# Nanobody mutations at the interface with ThiS

The target was the bacterial thiamine biosynthesis protein ThiS.

Target sequence: MNITINQQATELSDGATVADALAQLAPRPPFAVAINTVFVPKARYAEQALNDGDRLEVISPVTGG

Starting nanobody, numbered sequentially along the chain: DVQLVESGGGLVQPGGSLRLSCAASGFTSSDAAMSWFRQAPGKEREFIGAIFWRYGREYYADSEKGRFTISRDNSKNTLYLQMNSLRPEDTAVYYCAAASNIFALFMGEADYWGQGTLVTVSS

Here is the predicted structure of the unmutated complex.
């Protein structure tokens, strides 16, 4: 499936979760995550599935600020 | 000192609309974020959504997307919440909040809170 992470096109396996996307991106903590403007709590990263065309945002204090 | 003053609450019929305002004074951080929360009787305070002040990028709780819209007017230091298709379950005290760190707002914490404005949705 194809998603965007911070507006950059990214290809993931079908059935991938937020946790899988973060493992591939390896962002530096601290950060927060939103899908299509909806906040995703850290406790839900492993269970939150991604769909083709999702807009994932990895938000950091510096870039959010 | 930062002060947040909510206004616009009141009694409205189901299906109605209401726009809340939050006037911020003393708020000067370009890295700040602002948010709306609400607390219904007998329930915990609930995150509605947040906005980065400088860029205007908005984020919403999962349950509220589609009916509520957060916006701001940077020139007036004012945060807004437009609420549409109101239901009796939306009855709550609505709070404006501000923090220098949006992560705090996502966790239900803030550096500053308004006193709240009551919204009652009843036929």
């Amino acid at each position: 499936m194809n998603i965007t992470i911070n507006q950059q096109a990214t290809e993931l396996s079908d059935g991938a979760t937020v946790a899988d996307a973060l493992a591939q991106l390896a962002p530096r903590p601290p950060f927060a995550v939103a899908i299509n403007t909806v906040f995703v709590p850290k406790a839900r990263y492993a269970e939150q599935a991604l769909n083709d065309g999702d807009r994932l945002e990895v938000i950091s204090p510096v870039t959010g600020g | 000192d930062v002060q947040l003053v909510e206004s616009g609450g009141g009694l409205v019929q189901p299906g109605g609309s209401l726009r809340l305002s939050c006037a911020a004074s003393g708020f000067t951080s370009s890295d700040a974020a602002m948010s709306w929360f609400r607390q219904a009787p007998g329930k915990e305070r609930e995150f509605i959504g947040a906005i980065f002040w400088r860029y205007g990028r908005e984020y919403y709780a999962d349950s509220e997307k589609g009916r509520f819209t957060i916006s701001r007017d940077n020139s007036k230091n004012t945060l807004y919440l437009q609420m549409n298709s109101l239901r009796p379950e939306d009855t709550a005290v609505y709070y404006c909040a501000a923090a220098s760190n949006i992560f705090a707002l996502f966790m239900g914490e803030a550096d500053y809170w308004g006193q709240g404005t009551l919204v009652t949705v009843s036929s």

All structures here were computed rather than measured, so every effect on binding is a prediction too.

## Phe103→Tyr

The first candidate added a hydroxyl to Phe103 in the binder's CDR3, whose contacts were unknown because the starting design could not be placed reliably on ThiS. The mutation was expected to enhance affinity, and this candidate became the reference, the design on which further mutations were made and judged. Tyr103 lay against target Pro30, Phe31, Ala32 and Pro61. Tyrosine may suit a partly exposed hydrophobic patch, though no specific contact explained the hydroxyl's benefit.

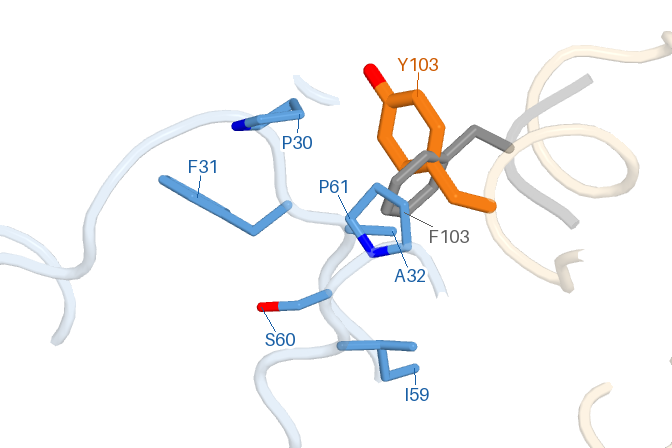
Phe103→Tyr, with the old side chain in gray, the new one in orange and target residues, including Pro30, Phe31, Ala32 and Pro61, in blue. These views use one predicted model apiece and draw its polar contacts as dashes; the text counts only contacts that most of the models share.

## Glu58→Leu + Phe106→Leu

In the binder, Glu58 of CDR2 grazed target Thr37, while Phe106 of CDR3 rested on target Ala32, Phe39 and Ile59. Changing both to leucine was predicted to be neutral, and the reference stayed. Each leucine kept its predecessor's contacts, although binder Asn101 stopped packing against target Pro61. A large aliphatic side chain apparently could stand in for the ring at 106.

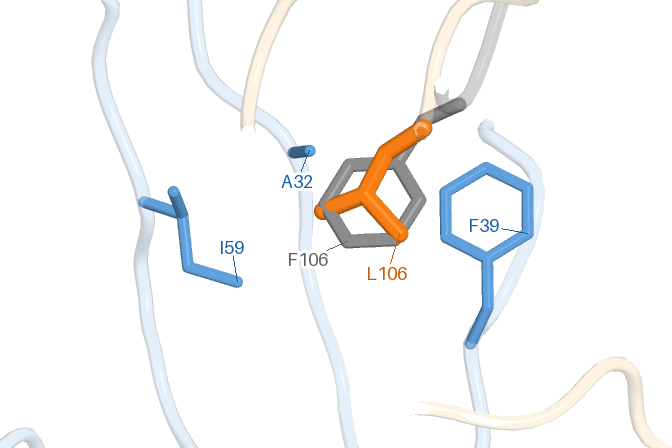
Phe106→Leu beside target Ala32, Phe39 and Ile59.

## Ala104→Tyr

Ala104 in CDR3 had no lasting contact with ThiS. With tyrosine there, the candidate outperformed the reference in silico and replaced it. The new ring reached target Pro61. Aromatic rings pack well against proline, which probably accounted for the gain.

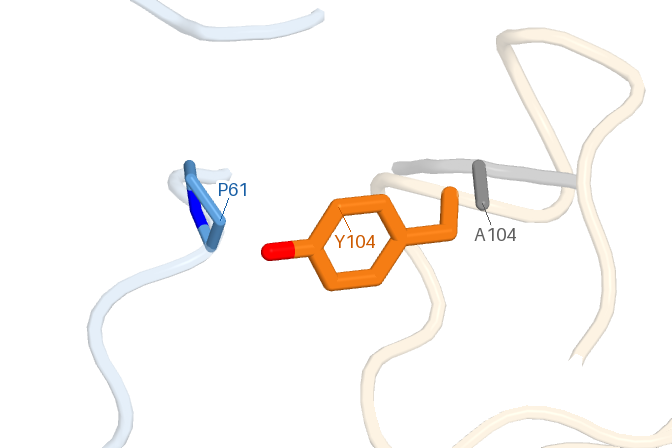
Ala104→Tyr next to target Pro61.

## Ile102→Arg

This mutation put a charge into CDR3 at Ile102, which only brushed target Ile59. It was computed to be unfavorable and was dropped. The model no longer settled on a binding mode, leaving no contacts to interpret. A long, charged side chain may have been hard to accommodate beside that hydrophobic target residue.

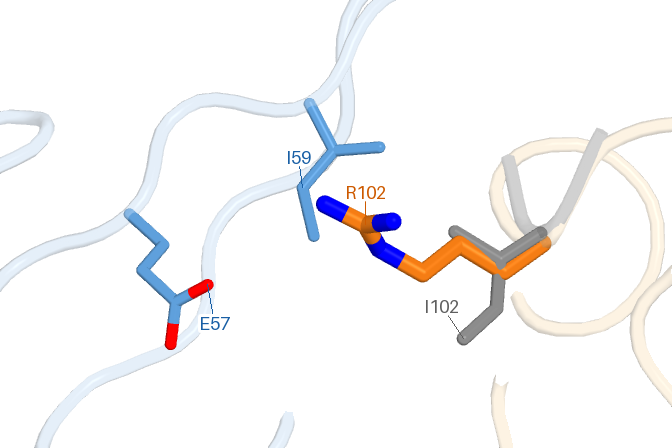
Ile102→Arg with target Glu57 and Ile59.

## Phe106→Ala

Binder Phe106, which covered target Ala32, Phe39 and Ile59, was trimmed to alanine. The change was expected to reduce affinity, so phenylalanine stayed.

Ala106 reached only Phe39. Binder Arg57 also lost its salt bridge to target Glu57, and target Phe39 exchanged a contact with binder Met107 for one with binder Tyr59. Given the earlier tolerance of leucine, the likely problem was a loss of hydrophobic bulk.

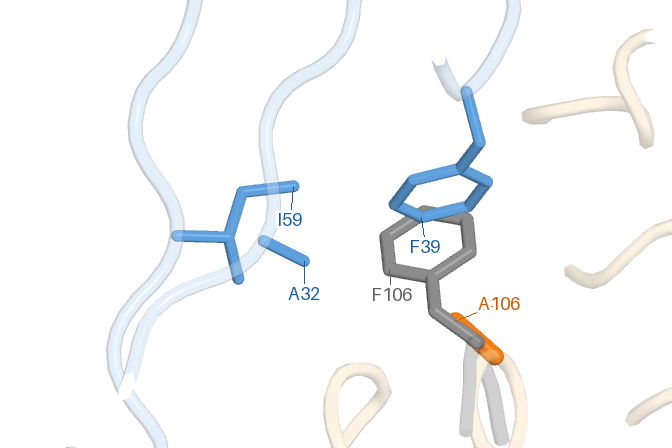
Phe106→Ala facing target Ala32, Phe39 and Ile59.

## Ser100→His + Tyr103→Arg

Two CDR3 residues changed together: Ser100, which had no consistent partner, and Tyr103, which by now touched target Pro30, Phe31, Ala32, Ser60 and Pro61. The pair was predicted to be strongly deleterious and was discarded. No reliable complex emerged. Placing a charge on a largely nonpolar patch was a plausible cause, but the histidine's share could not be separated.

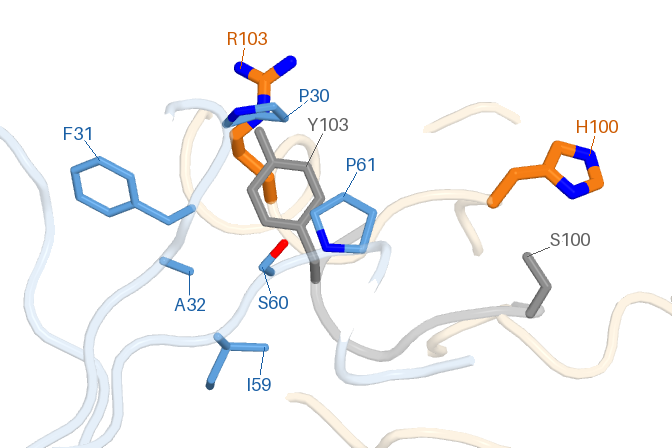
Ser100→His + Tyr103→Arg near target Pro30, Phe31, Ala32 and Pro61.

## Asn101→Phe

Asn101 in CDR3 hydrogen-bonded to the backbone of target Ser60 and Pro61 and also leaned on that proline. Phenylalanine left predicted affinity about the same and was not adopted. It gave up the hydrogen bonds and packed against target Pro61 and Val62, so added nonpolar contact may have offset the polar loss.

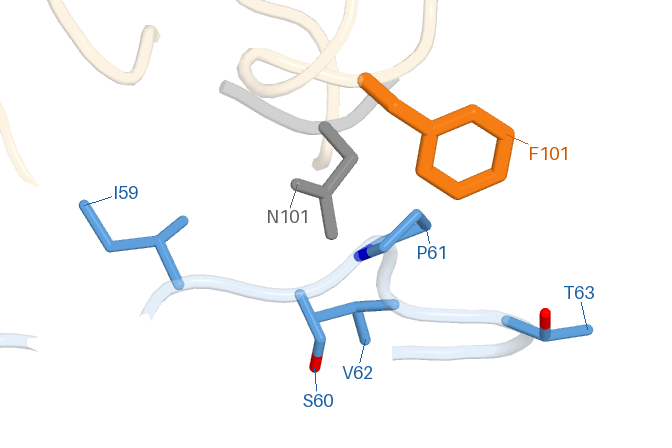
Asn101→Phe along the target stretch from Ile59 to Thr63.

## Ile102→Pro

Proline replaced binder Ile102, at the fringe of target Ile59. By the model, this candidate was less likely to bind, and isoleucine was retained. Pro102 made the same glancing contact, so the contacts did not explain the result. Proline restricts the backbone and removes an amide hydrogen, either of which could have disturbed CDR3.

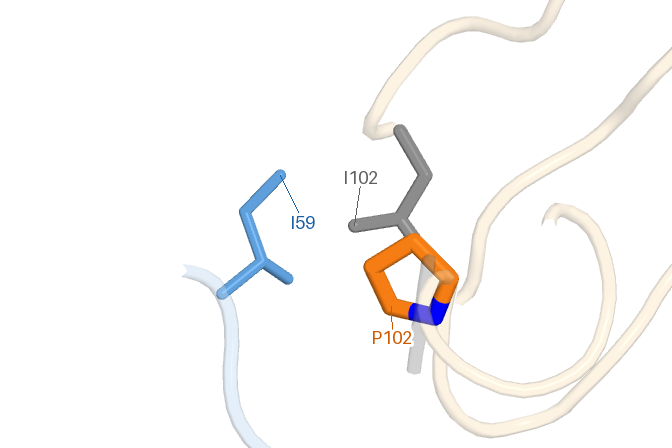
Ile102→Pro beside target Ile59.

## Arg57→Gln + Phe106→Ile

Binder Arg57, in CDR2, formed a salt bridge with target Glu57 while sitting near the like charge of target Arg55. Binder Phe106 occupied the target's Ala32, Phe39 and Ile59 patch. Mutating them to glutamine and isoleucine was computed to be highly unfavorable, and neither change was kept.

The nanobody could not be positioned with confidence. Glutamine cannot form a salt bridge, and β-branched isoleucine may fit differently from leucine, so either or both could have been responsible.

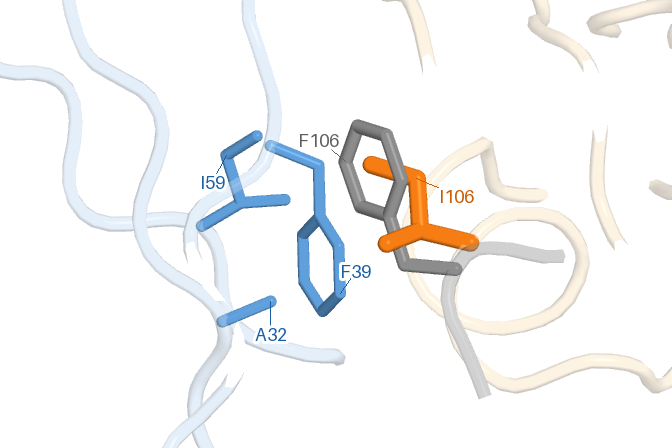
Phe106→Ile with target Ala32, Phe39 and Ile59.

## Tyr104→Gly

Here binder Tyr104, whose ring lay on target Pro61, lost its whole side chain. The candidate underperformed in silico and was set aside. Gly104 had no persistent target contact, just like the original alanine. This supported the idea that the ring mattered, although glycine may also have loosened the loop.

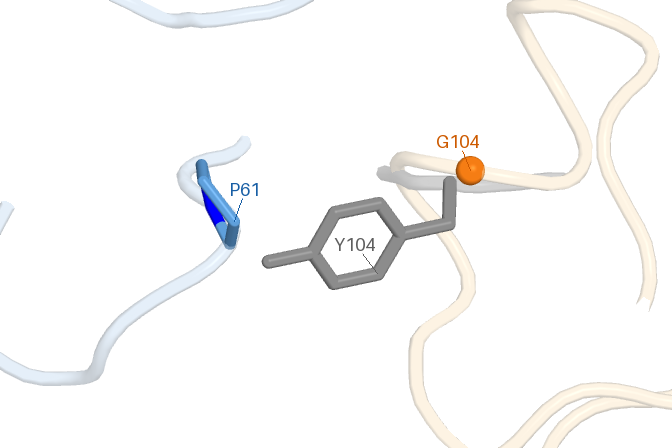
Tyr104→Gly near target Pro61.

## Tyr59→His

Tyr59 in CDR2 packed against target Ala34, Thr37, Glu57 and Ile59 and hydrogen-bonded to that glutamate. Histidine was predicted to be deleterious, leaving the reference unchanged.

His59 kept the hydrogen bond and the contacts with Thr37 and Glu57, but it missed Ala34 and Ile59. Binder Ile102 packed more closely on target Ile59, apparently without compensating. The larger ring's hydrophobic reach therefore seemed important.

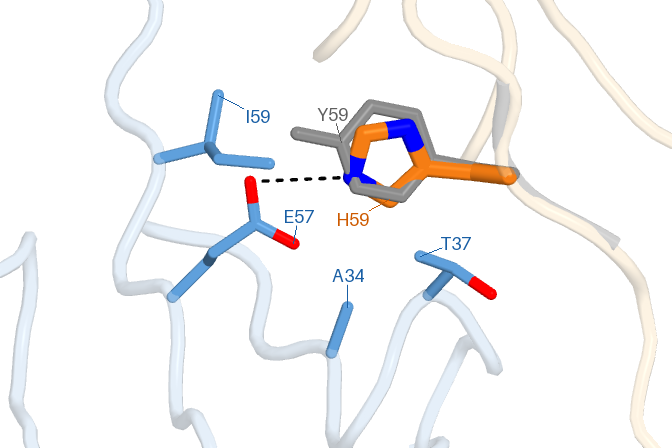
Tyr59→His among target Ala34, Thr37, Glu57 and Ile59.

## Asn101→Gln + Phe106→Leu

This candidate lengthened binder Asn101, which bonded to the backbone of target Ser60 and Pro61, and put leucine in place of binder Phe106, which met target Ala32, Phe39 and Ile59. Together they were computed to be neutral and were not carried forward.

Gln101 touched target Pro61 and Val62 and hydrogen-bonded to the Val62 backbone. Leu106 preserved the existing packing, and binder Tyr103 picked up target Ile59. Both mutated positions again appeared to allow alternatives.

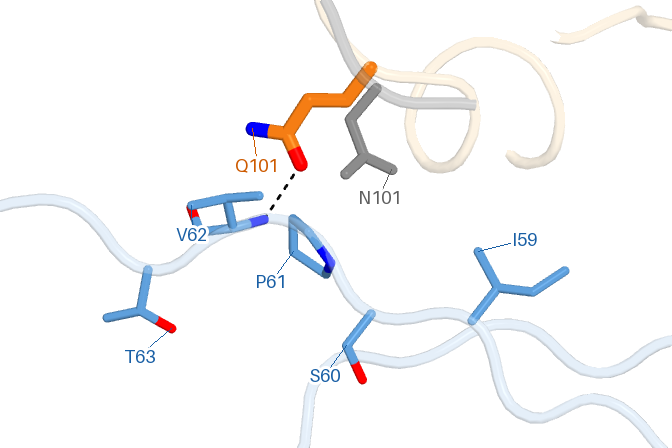
Asn101→Gln alongside target Ser60, Pro61 and Val62.

## Glu58→Ala + Asn101→Ser

Two binder side chains were shortened: Glu58, which skimmed target Thr37, and Asn101, with its hydrogen bonds to the backbone of target Ser60 and Pro61. The combination was predicted to be beneficial and became the reference.

Ala58 still made only light contact with Thr37, and Ser101 packed against Pro61 without the former hydrogen bonds. No new contact explained the gain, and neither mutation could be credited alone. Asparagine's hydrogen bonds did look dispensable.

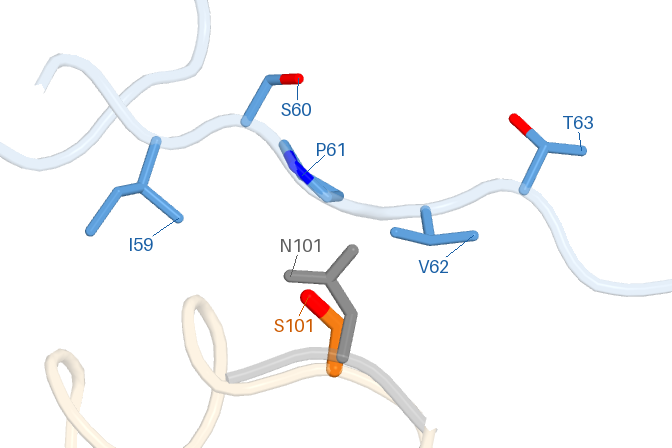
Asn101→Ser with target residues Ile59 through Thr63.

## Tyr103→Pro

Binder Tyr103, spread across target Pro30, Phe31, Ala32, Ser60 and Pro61, was changed to proline. This was expected to reduce affinity sharply, and tyrosine remained.

Pro103 touched target Phe31, Ala32, Ile59 and Ser60 but neither proline. Binder Phe106 also came away from target Ala32 and Ile59, and binder Met107 from target Phe39. Removing the aromatic ring while constraining the backbone probably disrupted packing along CDR3.

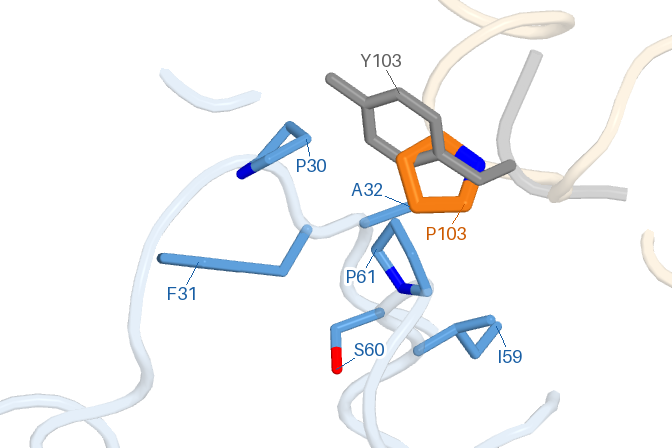
Tyr103→Pro amid target Pro30, Phe31, Ala32, Ile59, Ser60 and Pro61.

## Arg57→Trp + Ala58→Tyr

Aromatic residues replaced two CDR2 neighbors: Arg57, paired with target Glu57 near target Arg55, and Ala58, at the edge of target Thr37. The model rated this candidate far less likely to bind, so the reference held. It yielded no dependable arrangement on ThiS. Loss of the salt bridge, crowding by the rings, or both may have been the cause.

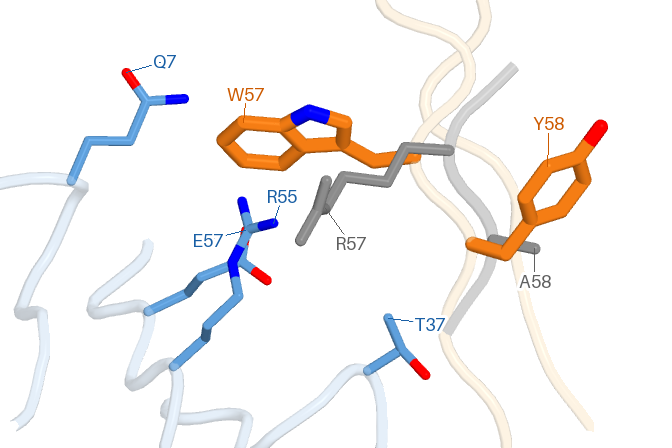
Arg57→Trp + Ala58→Tyr laid onto the earlier design's pose, with target Gln7, Thr37, Arg55 and Glu57.

## Tyr55→Ser + Arg57→Lys

In CDR2, Tyr55 had no stable contact with ThiS, while Arg57 lay near both its salt-bridge partner, target Glu57, and the positive target Arg55. With serine and lysine in their places, the candidate outperformed the reference in silico, and both mutations were kept.

Ser55 likewise found no steady partner. Lys57 retained the salt bridge without the close approach to target Arg55. Reduced repulsion was a reasonable explanation, though a contribution from serine could not be excluded.

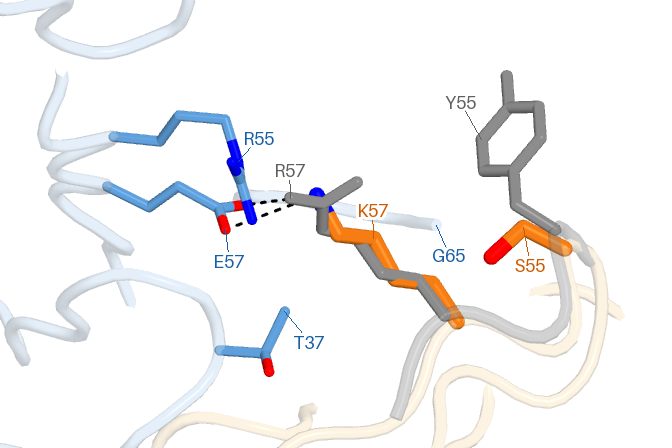
Tyr55→Ser + Arg57→Lys with target Thr37, Arg55, Glu57 and Gly65.

## Phe103→Tyr + Ala104→Tyr + Glu58→Ala + Asn101→Ser + Tyr55→Ser + Arg57→Lys

The best design in the series combined these mutations: DVQLVESGGGLVQPGGSLRLSCAASGFTSSDAAMSWFRQAPGKEREFIGAIFWRSGKAYYADSEKGRFTISRDNSKNTLYLQMNSLRPEDTAVYYCAAASSIYYLFMGEADYWGQGTLVTVSS

By the model, it was far more likely to bind than the starting nanobody, and its interface was predicted with moderate confidence.

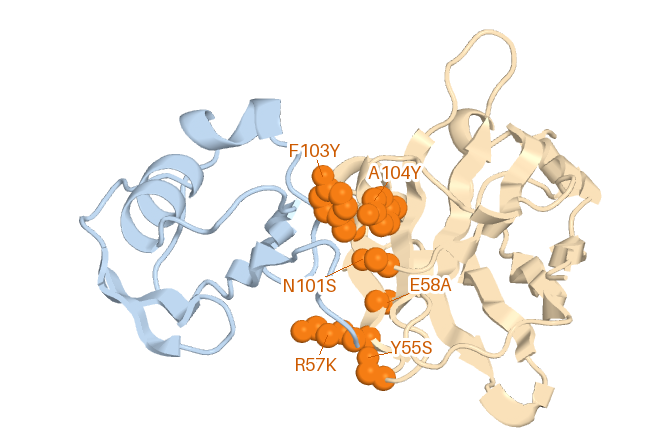
The final complex, with ThiS in pale blue, the nanobody in pale orange and the side chains that differ from the start as orange spheres.

## What the predictions favored against ThiS

In CDR3, the predictions favored large side chains over the target's nonpolar surface: Tyr103 across Pro30, Phe31, Ala32, Ser60 and Pro61, Tyr104 on Pro61, and Phe106 on Ala32, Phe39 and Ile59. Leucine also appeared acceptable at 106. Binder position 101 was permissive, and in the final model its serine both touched target Pro61 and hydrogen-bonded to its backbone.

In CDR2, they favored Tyr59, which combined hydrophobic packing with a hydrogen bond to target Glu57. A positive residue at binder position 57, lysine in the best design, paired with the same glutamate.

Several binder residues that were never varied completed the interface. Phe47 and Met107 met target Phe39, Phe52 lay on target Gly64 and Gly65, Asp62 touched target Val38, and Tyr60 made backbone-to-backbone hydrogen bonds with target Thr37 and Phe39.

The predictions argued against proline or arginine at binder position 102, proline at 103, very small residues at 104 or 106, and histidine at 59. Arginine at 103 and loss of the positive charge at 57 also looked worth avoiding, although both were seen only alongside another mutation.